# A nanobody against a BrnT family toxin

The surface that this nanobody covered on its target, a bacterial BrnT family toxin, was assembled from helices, strands and loops. It mixed aromatic and aliphatic side chains with acidic groups and exposed backbone, and it included the end of the toxin chain.

Target sequence: MPDVNHILNEILFEWDSRKATTNLRKHGVRLELACEVFFDPFLYVVDEHEYVADELREKVIGLTRDWQLIFVVYVMREDRIRLVSAREATAAERMLYENQ

Starting nanobody sequence: EVQLVESGGGLVQPGGSLRLSCAASGFFFMIYAMSWVRQAPGKGLEWVATISGLSGFTYYVDSVKGRFTISRDNAKKSLYLQMNSLRAEDTAVYYCARLNRFPRFLEDLSNFDHRGQGTLVTVSS

Modelled complex:
């Protein structure tokens, strides 16, 4: 399946096109929007790590330019950020972000 | 394994300048906020400066504003502190520190999860 490449502010993001379609249907969040989170100066890196299919997944919470608080799952790849999923933060996650 | 290695310390006269470097490895440097903290002889750790990840916003303790400049080069995975107009009270071991959460108070040192071995800066006549 073809990966999607997306450049925002000179940073390369990538994702699986099928997962992006599923993410939009399930969570109402476009992965292009989720990329903005990484430019939030108050980005919160979640301590919790998870392996899925031998791939270490990391998690962040941050604001988009439209002030939406988004929880993003990503994988570190060379000099790029691979997005796995993104959704609006829960109330508990908003409390973590706001009380940092 | 996360590694942070500071360098560039030394002996300078008051009014002099130094540039500190921190080489980072073992993590995706560009998304993490990074700080310099320092420890003067016989004192606790003091926050000096922070630079956010991809957004690059900078923050300084009042005593160094206008004299110190924090910067980063994400391609080289390096953090820098340019120190100008050095004073005797700037004498300290300087540490590079990684933050995984942005603190409510920048001076709250409980917010960093890794730091290097430090580099000594001595400002003396």
């Amino acid at each position: 399946m073809p990966d999607v490449n997306h450049i925002l502010n000179e940073i390369l993001f990538e994702w699986d096109s099928r997962k992006a379609t599923t993410n939009l249907r399930k969570h109402g969040v476009r992965l292009e929007l989720a990329c903005e989170v990484f430019f939030d100066p108050f980005l919160y890196v979640v301590d919790e790590h998870e392996y899925v299919a031998d791939e270490l997944r990391e998690k962040v919470i941050g604001l988009t330019r439209d002030w939406q608080l988004i929880f993003v799952v990503y994988v570190m790849r060379e000099d790029r950020i691979r997005l796995v999923s993104a959704r609006e933060a829960t109330a508990a996650e908003r409390m973590l972000y706001e009380n940092q | 394994e996360v590694q942070l290695v500071e360098s560039g310390g030394g002996l300078v006269q008051p009014g002099g300048s130094l540039r500190l470097s921190c080489a980072a490895s073992g993590f995706f440097f560009m998304i993490y906020a990074m700080s310099w903290v320092r420890q003067a002889p016989g004192k606790g750790l003091e926050w000096v400066a922070t630079i956010s990840g991809l957004s690059g916003f900078t923050y300084y303790v009042d005593s160094v504003k206008g004299r110190f400049t924090i910067s980063r080069d994400n391609a080289k995975k390096s953090l820098y502190l340019q120190m100008n107009s050095l004073r005797a009270e700037d004498t300290a071991v300087y540490y590079c520190a990684r933050l995984n959460r942005f603190p409510r108070f920048l001076e709250d040192l409980s917010n960093f999860d890794h730091r290097g071995q430090g580099t000594l800066v001595t400002v003396s006549s």

All structures were computed, and computation, not measurement, decided whether a change strengthened binding, weakened it or left it alone. Residues are numbered sequentially along each chain, not by an antibody scheme. Each variant was made from the best design so far and compared with it.

## CDR3 beside the toxin's C-terminus

F102G gave a predicted gain and was carried forward. The binder's phenylalanine had rested against target F42 while its backbone hydrogen-bonded to target Q100, and glycine kept only the hydrogen bond. Elsewhere, binder F28 traded target I81 for L56 and E58, binder M30 reached target M76, and binder R104 lost a backbone bond to target Q100. Removing the ring may have let the whole nanobody settle differently.

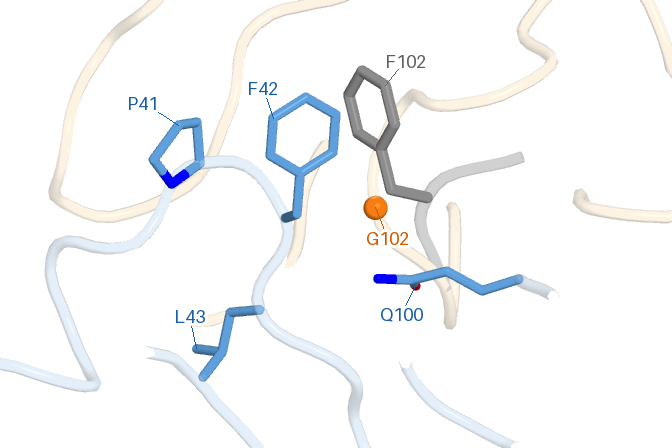
F102G, with the old side chain in gray, the new residue in orange, and target P41, F42, L43 and Q100 in blue. Throughout, dashed lines are the polar contacts of just the one model drawn; the description keeps to bonds found in a majority of the models.

## CDR1 against the strands

With F28S, predicted binding was far stronger, and this became the best design so far. The ring had lain against target L56, E58, Y74 and M76. Serine kept the M76 contact and hydrogen-bonded to E58, while binder Y32 lost its own bond to that glutamate and binder I31 gained contact with target M76. A small hydroxyl group probably suited the neighboring carboxylate better than a bulky nonpolar ring did.

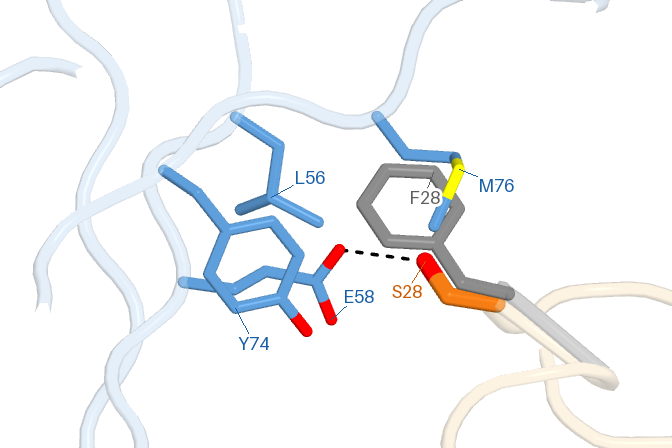
F28S beside target L56, E58, Y74 and M76.

## CDR2 on the nonpolar patch

L54E brought a large predicted loss. The binder's leucine had nestled among target I11, F38 and F39. Glutamate lost F38, and the backbone hydrogen bond between binder N100 and target V45 also disappeared. The likely cost was stripping water from a charge among nonpolar side chains.

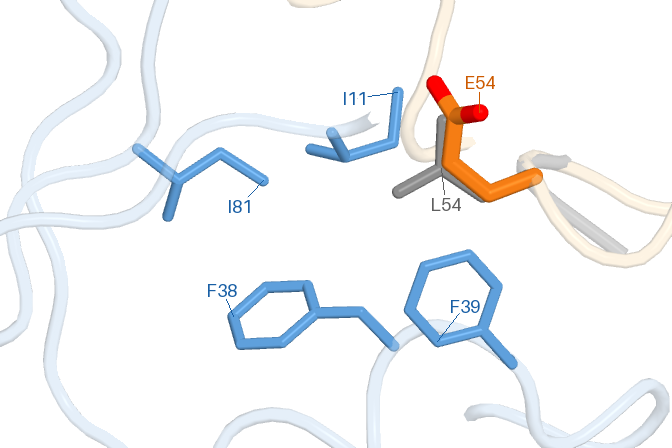
L54E among target I11, F38, F39 and I81.

F57V scored about level with the best design so far and was not kept. Both side chains touched target P41, suggesting that this contact did not require a full aromatic ring.

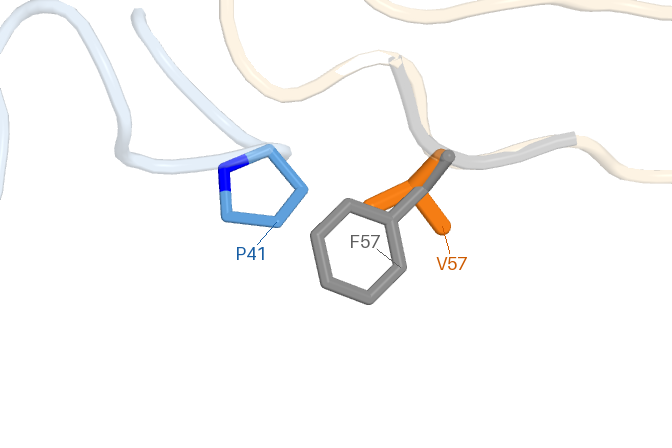
F57V next to target P41.

The S55L variant was predicted to bind far more weakly. Serine and leucine both lay against target F39, so the contacts did not explain the drop. The position may have had little room for a larger, branched side chain.

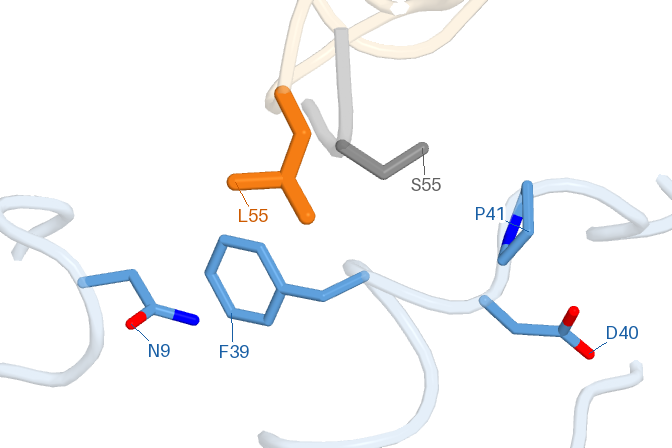
S55L with target N9, F39, D40 and P41.

## CDR1 at target V45

For Y32Q, predicted binding was weaker. Tyrosine had leaned on target V45, which glutamine only grazed. Binder S52 also lost target P41, and binder N100 lost its backbone bond to target V45. The broad ring may have helped to seat the neighboring loops.

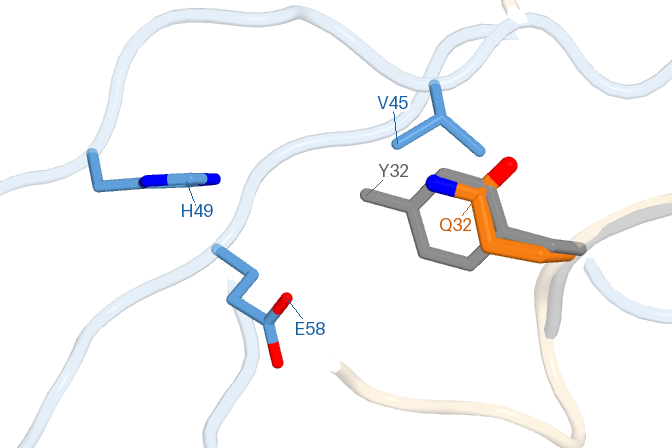
Y32Q near target V45, H49 and E58.

## The outer part of CDR3

L109V left predicted binding essentially unchanged and was set aside. Neither residue made lasting contact with the toxin, which fitted the lack of effect.

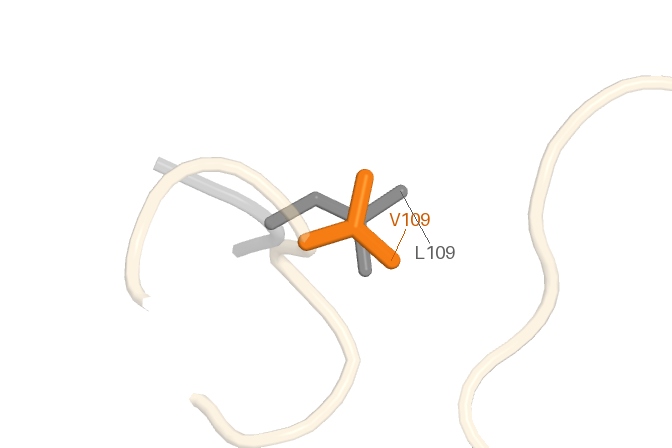
L109V, with no target residue near enough to be shown.

R104Y made no clear difference to the prediction, so arginine stayed. Either side chain lay against target F42 and Q100, which suggested that the positive charge mattered little there.

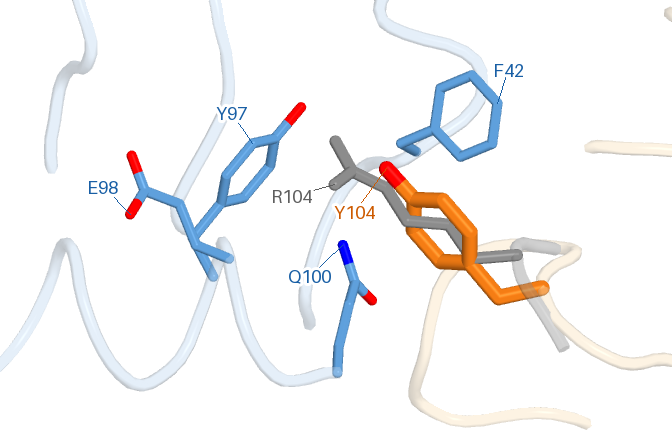
R104Y with target F42, Y97, E98 and Q100.

## CDR1 at target E58

S28D scored below the best design so far. Aspartate still touched target M76 and formed a hydrogen bond to target Y74, but it replaced serine's bond to target E58 with a negative charge close to that carboxylate. Binder I31 also lost contact with target Y74. Repulsion plausibly outweighed the new bond.

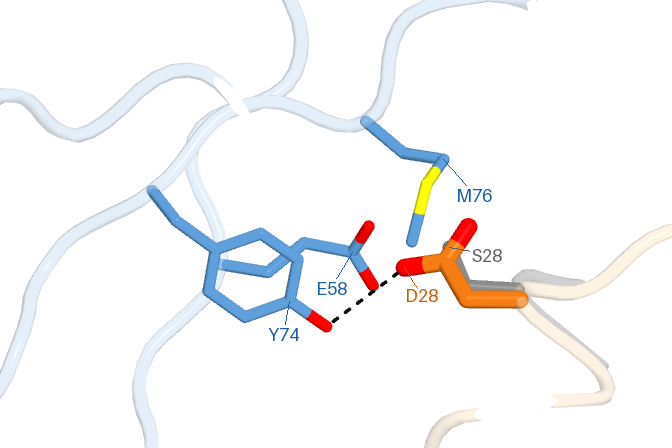
S28D beside target E58, Y74 and M76.

## CDR2 and CDR3 around the toxin's loop

The paired changes L54Y/R101L were predicted to bind far worse. Binder Y54 kept target I11 and F39 but exchanged F38 for I81. Binder L101 touched target Y44 and Q100 as arginine had, and the backbone bond from binder N100 to target V45 was lost. Losing target F38 echoed L54E, although the cost could not be assigned to either change alone.

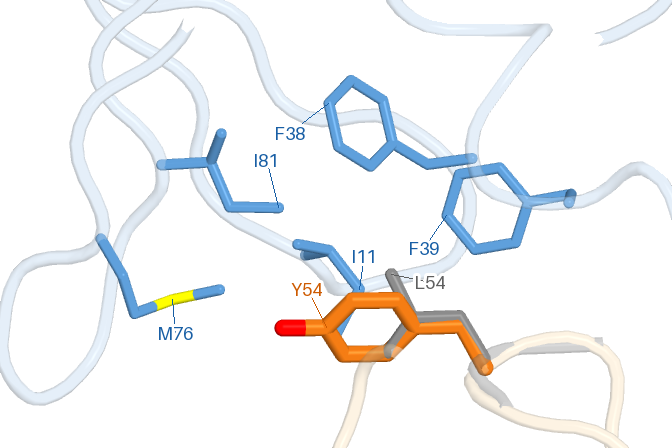
L54Y among target I11, F38, F39, M76 and I81.

R101H/P103G produced neither a predicted gain nor a loss and was not adopted. Histidine kept target Y44 but not Q100. Glycine only brushed target F42 and Q100, whereas proline had sat against P41 and F42, and binder R104 lost target F42 too. Either these contacts contributed little or the two changes offset each other.

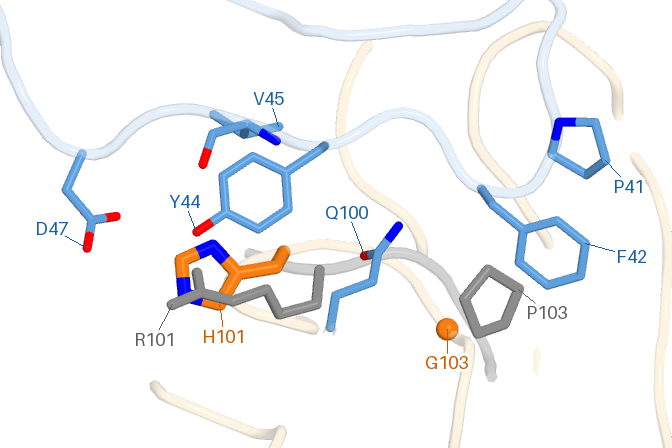
R101H/P103G with target P41, F42, Y44, V45, D47 and Q100.

A large predicted loss followed R101W. Tryptophan kept arginine's contact with target Q100 but lost the one with Y44. Its large, rigid ring system may have been unable to fit alongside that tyrosine.

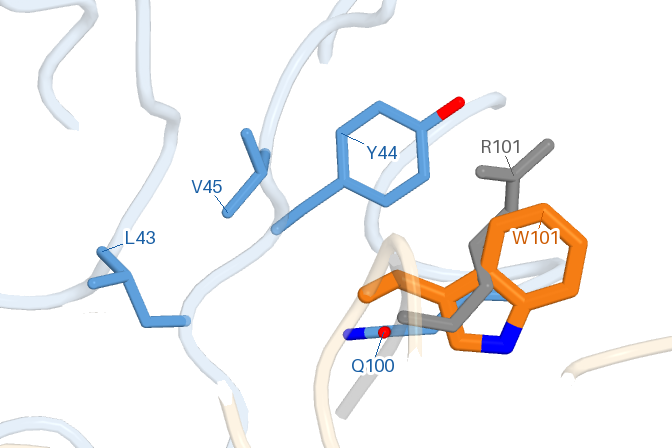
R101W near target L43, Y44, V45 and Q100.

P103Y was predicted to bind about equally well, and proline was retained. Tyrosine covered the same target residues, P41 and F42. Binder R101 gained a salt bridge to target D47, but binder R101 and G102 lost their contacts with target Q100, and binder N100 lost its backbone bond to target V45. These shifts may have balanced out, and losing that backbone bond evidently did not always mean a poorer prediction.

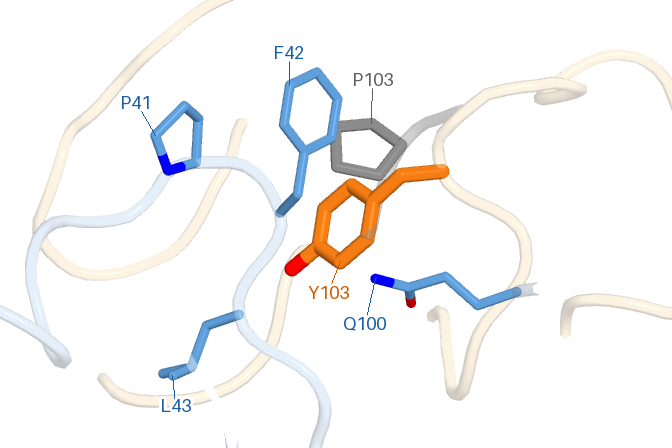
P103Y against target P41, F42, L43 and Q100.

## CDR1 on the nonpolar surface

Predicted binding held steady with I31V, which was not carried forward. The shorter valine still reached target F38 and Y74 but not M76, so that contact seemed dispensable for this position.

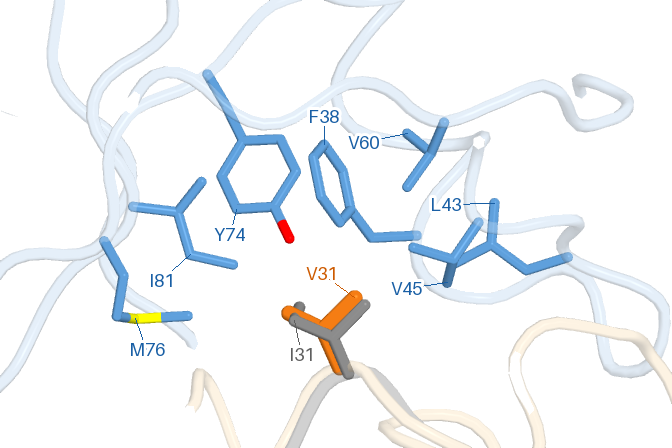
I31V with nearby target residues including F38, Y74 and M76.

Y32M was predicted to bind more weakly. Methionine touched target V45 just as tyrosine had, leaving no explanation in the contacts. Taken with Y32Q, the result suggested that a flat aromatic ring served better than a flexible chain, whether polar or nonpolar.

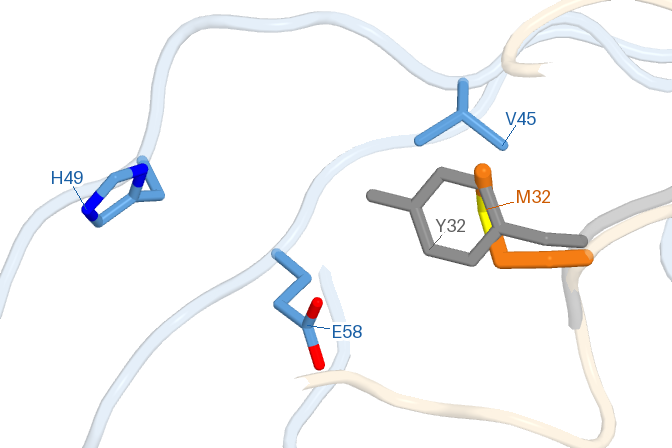
Y32M near target V45, H49 and E58.

## CDR3 at target Y44 and V45

R101H/F105R was predicted to bind more tightly and became the best design so far. Binder R101 had rested against target Y44 and Q100. Histidine gave up Q100, stayed against Y44 and hydrogen-bonded to it, and engaged the backbone of target V45 through both its own backbone and its side chain. Binder N100 lost its bond to that valine.

At binder position 105, phenylalanine had skimmed target Q100, and arginine made similarly faint contact with target N99 and Q100. The histidine's bonds offered a plausible explanation, but neither change was tested alone, and R101H had brought no gain when paired with P103G. The credit therefore belonged to the pair.

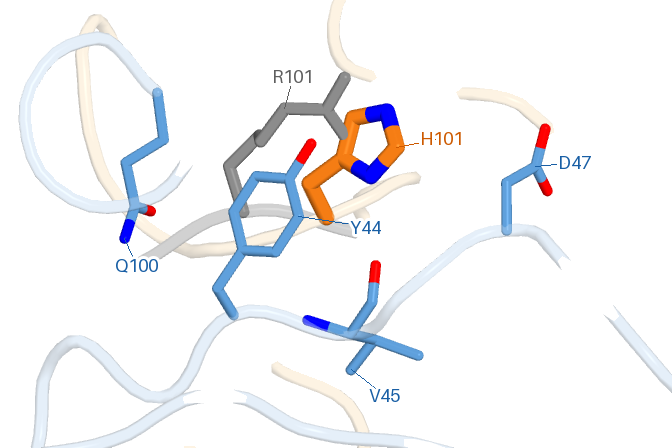
R101H beside target Y44, V45, D47 and Q100.

## CDR1 at target F38 and Y74

I31F scored far below the best design so far. Phenylalanine kept isoleucine's contacts with target F38, Y74 and M76 and added I81. New hydrogen bonds joined binder H101 to target Q100 and binder G102 to target L43, but binder S28 lost target M76 and binder L54 lost target I11. Since valine had been tolerated, excess bulk may have displaced neighboring residues at a cost that the new contacts did not repay.

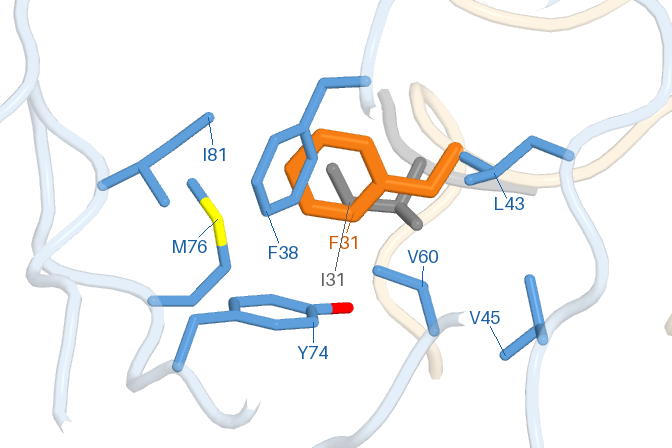
I31F with nearby target residues including F38, Y74, M76 and I81.

## The whole interface

The best design overall carried F28S/R101H/F102G/F105R. It was predicted to bind far better than the start, and its interface was modelled with confidence.

Final nanobody sequence: EVQLVESGGGLVQPGGSLRLSCAASGFSFMIYAMSWVRQAPGKGLEWVATISGLSGFTYYVDSVKGRFTISRDNAKKSLYLQMNSLRAEDTAVYYCARLNHGPRRLEDLSNFDHRGQGTLVTVSS

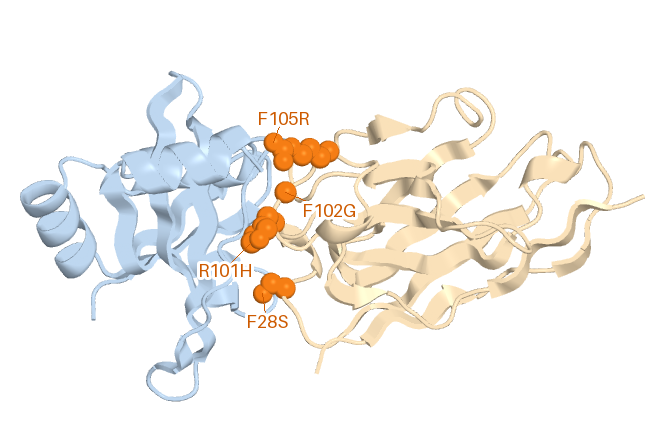
The final complex, with the target in pale blue, the binder in pale orange, and side chains that differ from the start as orange spheres.

The predictions favored a binder that covered the toxin's nonpolar surface with moderately sized aliphatic side chains: leucine at 54 against target I11, F38 and F39, and isoleucine or valine at 31 against target F38 and Y74. Around these, they favored tyrosine at binder position 32 over target V45, a small serine at 55, and a neutral hydrogen-bonding serine at 28 beside target E58. In CDR3, they favored glycine at 102 and histidine at 101, bonded to target Y44 and V45 and accompanied by arginine at binder position 105. Binder positions 57, 103, 104 and 109 tolerated the replacements tried.

On the binder, the predictions argued against negative charge at 28 or 54, flexible chains in place of the ring at 32, and bulky groups such as phenylalanine at 28, 31 or 102, leucine at 55 and tryptophan at 101.